# Fitting an antibody to a mixed surface on a cysteine methyltransferase

How do you cover a surface where charged and greasy side chains sit next to each other? That was the problem posed by this site on a cysteine methyltransferase from the Terrabacteria group. A helix carried an arginine and an aspartate among valine and leucines, and a proline and a phenylalanine lay in loops nearby. Burying hydrocarbon is generally favorable, but a charge that loses its water needs a partner in return.

The target sequence was: MTFDEAVYSYLLTVPKGRVVTYGMIALAIGHPRAARRVGSALHRNPRPGEIPCHRVVNREGRLAPAFAFGGQRVQADLLLSEGVPSSERDGLLFVDLNEYLWRP

The starting antibody Fv was: VH: EVQLVESGGGLVQPGGSLRLSCAASGFTFDSAYVHWVRKAPGKGLEWVARILIGFGLARYADSVKGRFTISADTSKNTAYLQMNSLRAEDTAVYYCSRTTKTISSAMAYWGQGTLVTVSS VL: DIQMTQSPSSLSASVGDRVTITCRASQDVQSWLAWYQEKPGKAPKLLIYSASKLQSGVPSRFSGSRSGTDFTLTISSLQPEDFATYYCQQSSILSDTFGQGTKVEIK

Every structure here was predicted, and every change in binding was a model's judgment of those structures, with nothing measured.

I'll mark antibody residues HC for heavy chain or LC for light chain, numbered sequentially along each chain; unmarked residues belong to the target. Each candidate was made from, and compared with, the best design so far, which I'll call the reference.

## HC S105N

We begin with HC S105N, which, checked in silico, looked like a wash. The serine, in CDR-H3, only grazed the target's Arg73, and asparagine did the same. A hydrogen bond from LC Ser91 to that arginine disappeared at no evident cost, and the starting design remained the reference.

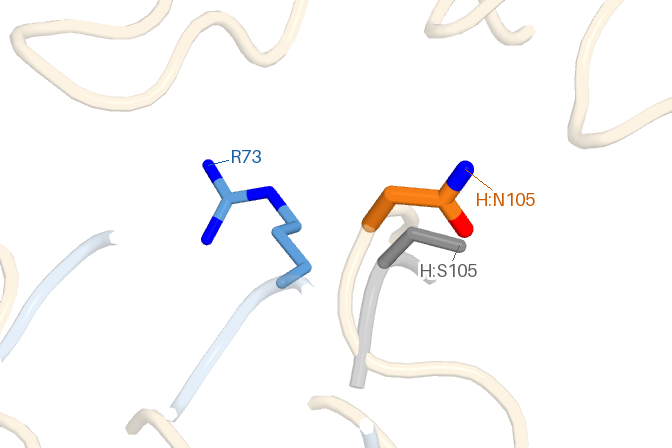
HC S105N beside target Arg73, with the old side chain in gray, the new one in orange and the target in blue. Only one of the repeated predictions is pictured each time, with dashes for its possible hydrogen bonds; the text goes by what most predictions agree on, which may be fewer bonds.

## HC S105M

In the HC S105M mutant, predicted binding was preserved. The longer methionine lay against Arg73, but the same hydrogen bond from LC Ser91 was lost. Closer contact brought no net benefit, so the serine stayed.

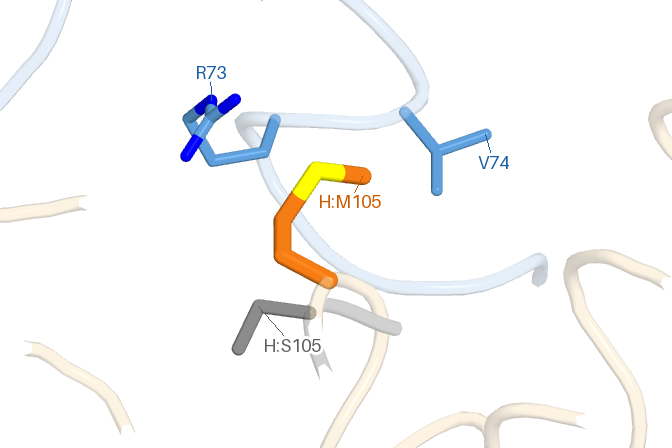
HC S105M with target Arg73 and Val74.

## LC I93P

The thing to know about LC I93P is that it left the modelled interaction about where it was. In CDR-L3, isoleucine had rested against Ala76 and Asp77 on the target helix. Proline kept only Asp77, while HC Tyr33 gained a hydrogen bond to Arg73. Those changes may have offset each other, and the mutation was not kept.

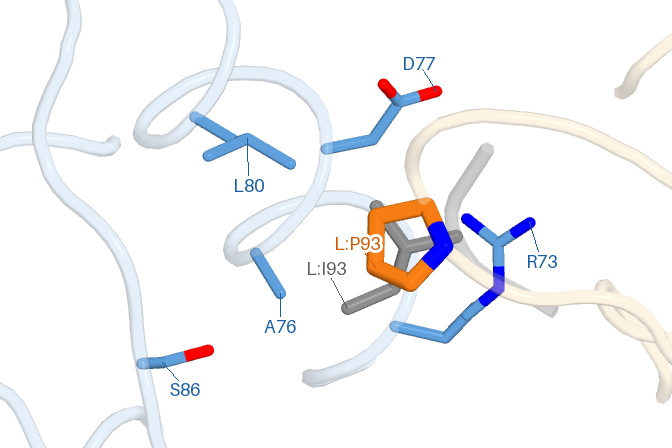
LC I93P with target Arg73, Ala76, Asp77 and Leu80.

## LC S91N

Where LC S91N was made, predicted affinity climbed. This CDR-L3 serine had held Arg73 through both backbone and side-chain hydrogen bonds, and asparagine retained only the backbone one. Over in CDR-H3, HC Lys101 came into contact with Phe69 and Gly70.

Notice that the local contacts did not explain the gain, although a small shift in how the antibody sat may have contributed. This candidate became the reference.

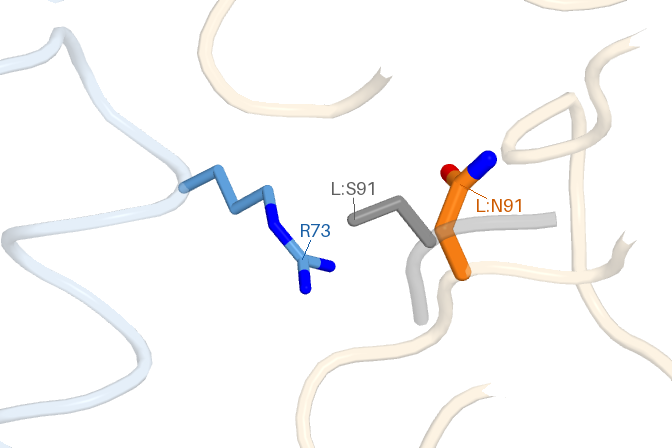
LC S91N with target Arg73.

## HC G54F

Checked computationally, HC G54F came out about even. The CDR-H2 glycine had no steady contact with the target, and phenylalanine reached Phe69. HC Tyr33 also settled against Asp77, and LC Ser31 gained a backbone hydrogen bond to Glu88.

However, HC Lys101 let go of Phe69 and Gly70, so the new ring may simply have traded one way of covering that loop for another. The reference kept its glycine.

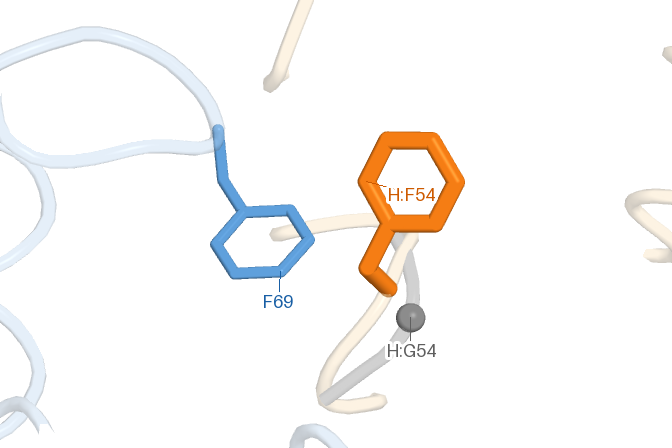
HC G54F with target Phe69.

## HC F55S

For the HC F55S mutant, computed binding was greatly diminished. This CDR-H2 phenylalanine had covered a largely nonpolar patch formed by Pro48, Gly49, Phe69 and Leu78. The serine version could not be placed reliably, so I can't describe its contacts. A small hydroxyl side chain was presumably a poor substitute for a broad hydrophobic ring, and the candidate was dropped.

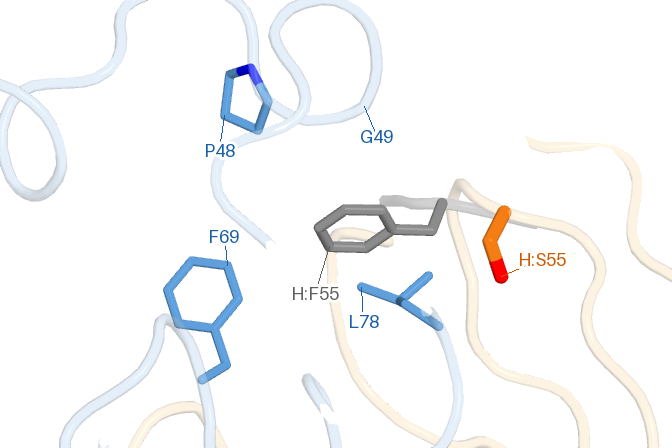
HC F55S with target Pro48, Gly49, Phe69 and Leu78.

## LC I93G

What to know about LC I93G is that it weakened the predicted interaction. In the current reference, isoleucine touched Ala76, Asp77 and Leu80, whereas glycine merely skimmed Arg73, Asp77 and Leu80. HC Lys101 and HC Ser104 also lost packing against the target loop around Gly70.

Since proline had been tolerated earlier, this position seemed to need some hydrocarbon or some backbone restraint, and glycine offered neither. Isoleucine stayed.

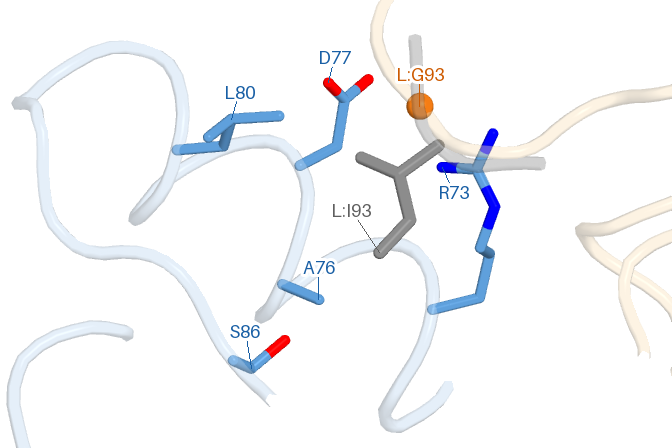
LC I93G with target Arg73, Ala76, Asp77 and Leu80.

## HC F55W

With HC F55W in place, modelled affinity slipped. Tryptophan kept phenylalanine's contacts with Pro48, Gly49 and Leu78 and reached the target's Cys53 and His54. But it gave up Phe69, and HC Lys101 lost Gly70. The larger ring system apparently fitted the patch less well despite its reach, and the reference was unchanged.

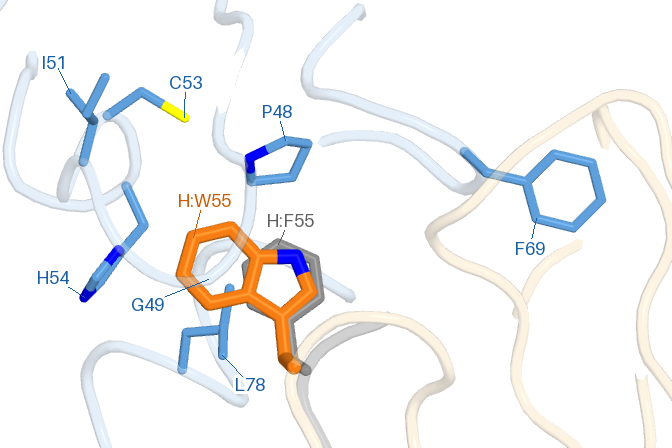
HC F55W with target Pro48, Gly49, Cys53, His54, Phe69 and Leu78.

## HC S31Y

In silico, HC S31Y looked like an upgrade. In the reference, this CDR-H1 serine made no consistent contact, whereas tyrosine lay against Pro48 and Phe69. Aromatic faces pair well with proline and with other aromatic rings, so tyrosine plausibly extended the cover that HC Phe55 gave this patch.

The surroundings adjusted too. HC Phe55 added Val74, HC Tyr33 leaned on Asp77, and HC Ser104 exchanged its hydrogen bond to Gly70 for a backbone one to Arg73. HC Leu57 lost Leu78, and HC Lys101 lost Phe69. The new reference carried both HC S31Y and LC S91N.

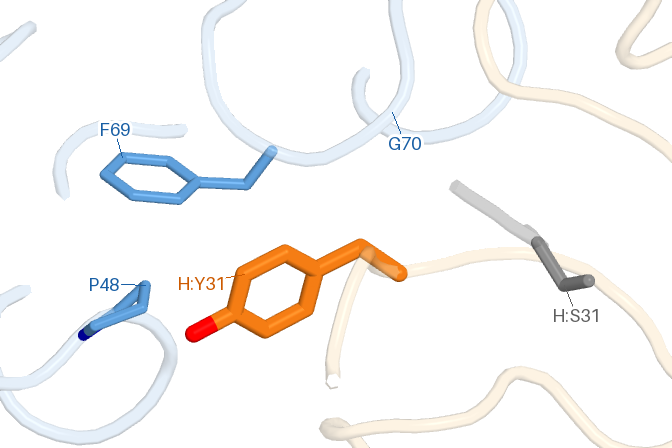
HC S31Y with target Pro48, Phe69 and Gly70, the earlier binder superimposed on the new pose.

## HC F55Y

The HC F55Y mutant showed diminished binding in the prediction. Tyrosine held on to Pro48, Gly49 and Leu78, but lost phenylalanine's contacts with Phe69 and Val74. Elsewhere, a backbone hydrogen bond to Arg73 passed from HC Ser104 to LC Ser92, and LC Ser31 lost a hydrogen bond to Glu88.

Taken with serine and tryptophan, this suggested a spot suited to a nonpolar ring of phenylalanine's size, where even an added hydroxyl was awkward. Phenylalanine was retained.

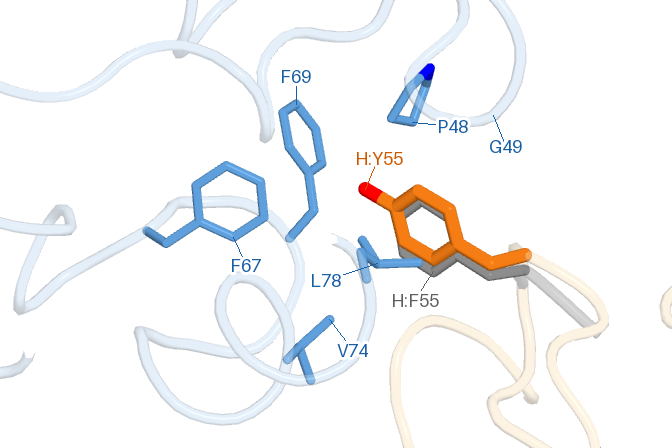
HC F55Y with target Pro48, Gly49, Phe69, Val74 and Leu78.

## HC Y31N

The point about HC Y31N is that it sharply weakened the computed interaction. Asparagine still met Phe69 but no longer reached Pro48. HC Phe55 lost Val74 and HC Ser104 lost its backbone bond to Arg73, although HC Leu57 regained Leu78. A short amide probably could not span the patch as the ring had, so tyrosine stayed.

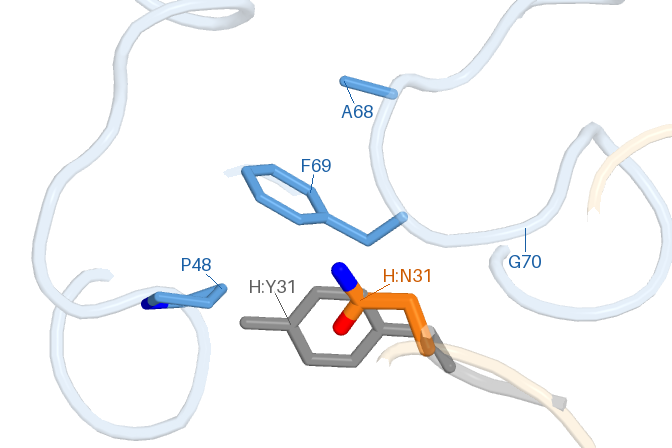
HC Y31N with target Pro48, Ala68, Phe69 and Gly70.

## HC Y31E

Where HC Y31E was introduced, expected affinity fell steeply. Glutamate only brushed Pro48 and Phe69, the residues tyrosine had covered, and neither offered its charge a partner. Among other shifts, HC Phe55 again lost Val74. New hydrogen bonds from HC Ser104 and LC Ser92 evidently did not compensate, and the reference stood.

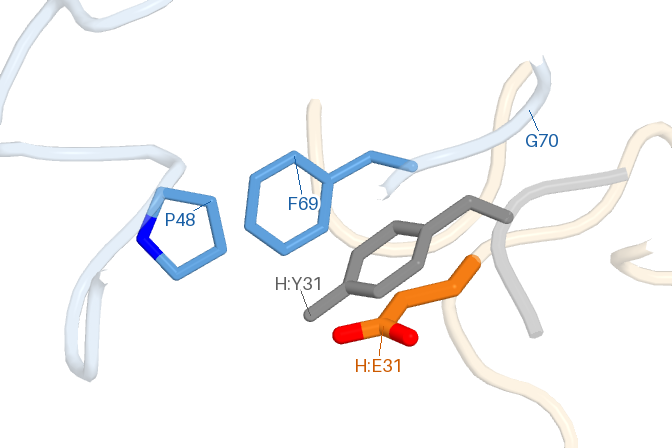
HC Y31E with target Pro48, Phe69 and Gly70.

## HC Y31V

Checked in the model, HC Y31V looked like a major downgrade. Valine kept Phe69 but missed Pro48, and HC Phe55 once more lost Val74. The candidate was set aside despite a new salt bridge from LC Asp96 to Arg73 and a hydrogen bond from HC Arg59 to the Asp77 backbone.

Hydrophobicity alone therefore seemed insufficient. Amide, acid and small hydrocarbon all lacked tyrosine's long, flat surface.

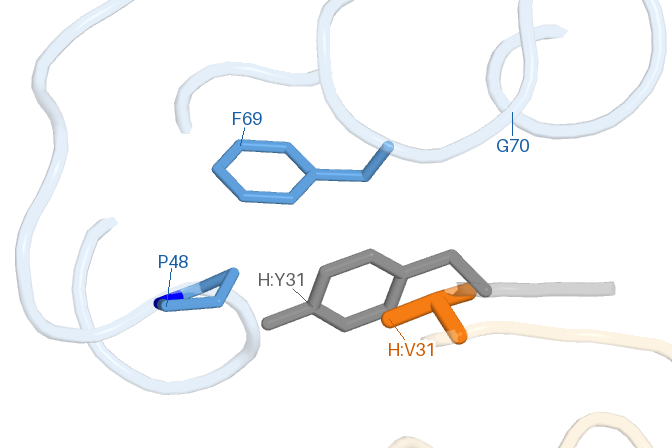
HC Y31V with target Pro48, Phe69 and Gly70.

## HC R59K

In the HC R59K mutant, predicted binding was reduced. The CDR-H2 arginine had formed a salt bridge with Asp77, while lysine found no lasting contact. HC Ser104 also lost its backbone bond to Arg73. Because the charge was unchanged, arginine's longer reach and planar guanidinium group were the likely difference. Arginine was kept.

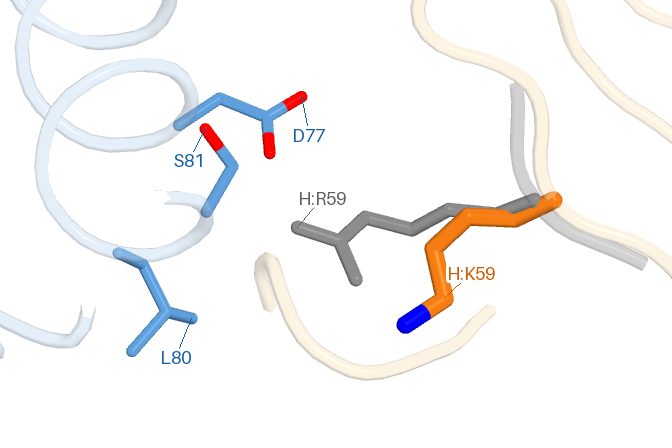
HC R59K with target Asp77, Leu80 and Ser81.

## LC I93L

The thing to know about LC I93L is that it strengthened the modelled interaction. Isoleucine by now contacted Arg73, Ala76, Asp77 and Leu80, and leucine touched the very same residues, so the contacts did not explain the gain. Moving the branch one carbon outward may have let the hydrocarbon sit more comfortably on the helix. This candidate became the reference.

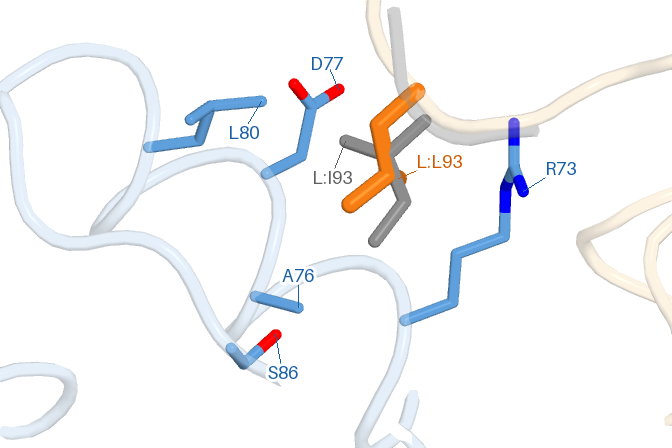
LC I93L with target Arg73, Ala76, Asp77 and Leu80.

## HC S31Y, LC S91N and LC I93L together

The best design overall combined these three mutations. It was predicted to bind far better than the start, and its interface was modelled with confidence.

Its sequence was: VH: EVQLVESGGGLVQPGGSLRLSCAASGFTFDYAYVHWVRKAPGKGLEWVARILIGFGLARYADSVKGRFTISADTSKNTAYLQMNSLRAEDTAVYYCSRTTKTISSAMAYWGQGTLVTVSS VL: DIQMTQSPSSLSASVGDRVTITCRASQDVQSWLAWYQEKPGKAPKLLIYSASKLQSGVPSRFSGSRSGTDFTLTISSLQPEDFATYYCQQNSLLSDTFGQGTKVEIK

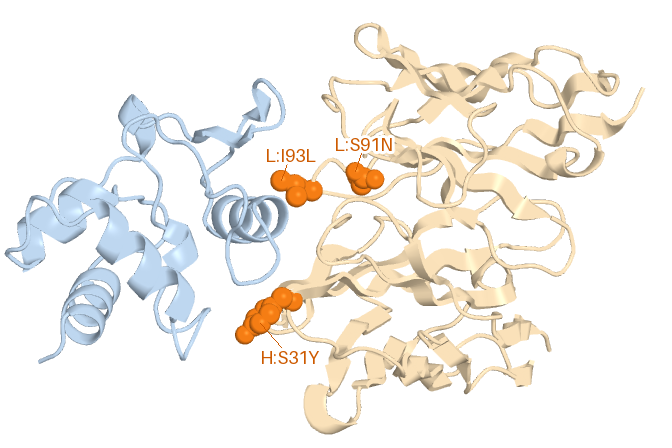
The whole final complex, with the target in pale blue, the binder in pale orange and the side chains from HC S31Y, LC S91N and LC I93L as orange spheres.

So what did this target want? Over the patch around Pro48 and Phe69, the predictions favored a pair of aromatic rings, HC Tyr31 and HC Phe55. Along the helix they favored LC Leu93. HC Leu52, HC Leu57 and LC Leu94 supplied more hydrocarbon there, although those positions were never varied.

The target's charges had polar partners in the final model. Asp77 formed salt bridges with HC Arg50 and HC Arg59 and a hydrogen bond with HC Tyr33. Arg73 met the backbones of HC Ser104 and LC Asn91, where asparagine was preferred to serine, and lay against LC Trp32. Glu88 was hydrogen-bonded by LC Gln30 and LC Ser31.

The predictions argued against smaller, nonaromatic residues at HC 31, against a smaller, larger or more polar replacement for HC Phe55, and against glycine at LC 93 or lysine at HC 59. Extra contact at HC 54 or HC 105 brought no clear gain. What they favored was closely matched shape on the nonpolar surfaces, with well-placed partners for the charges between them.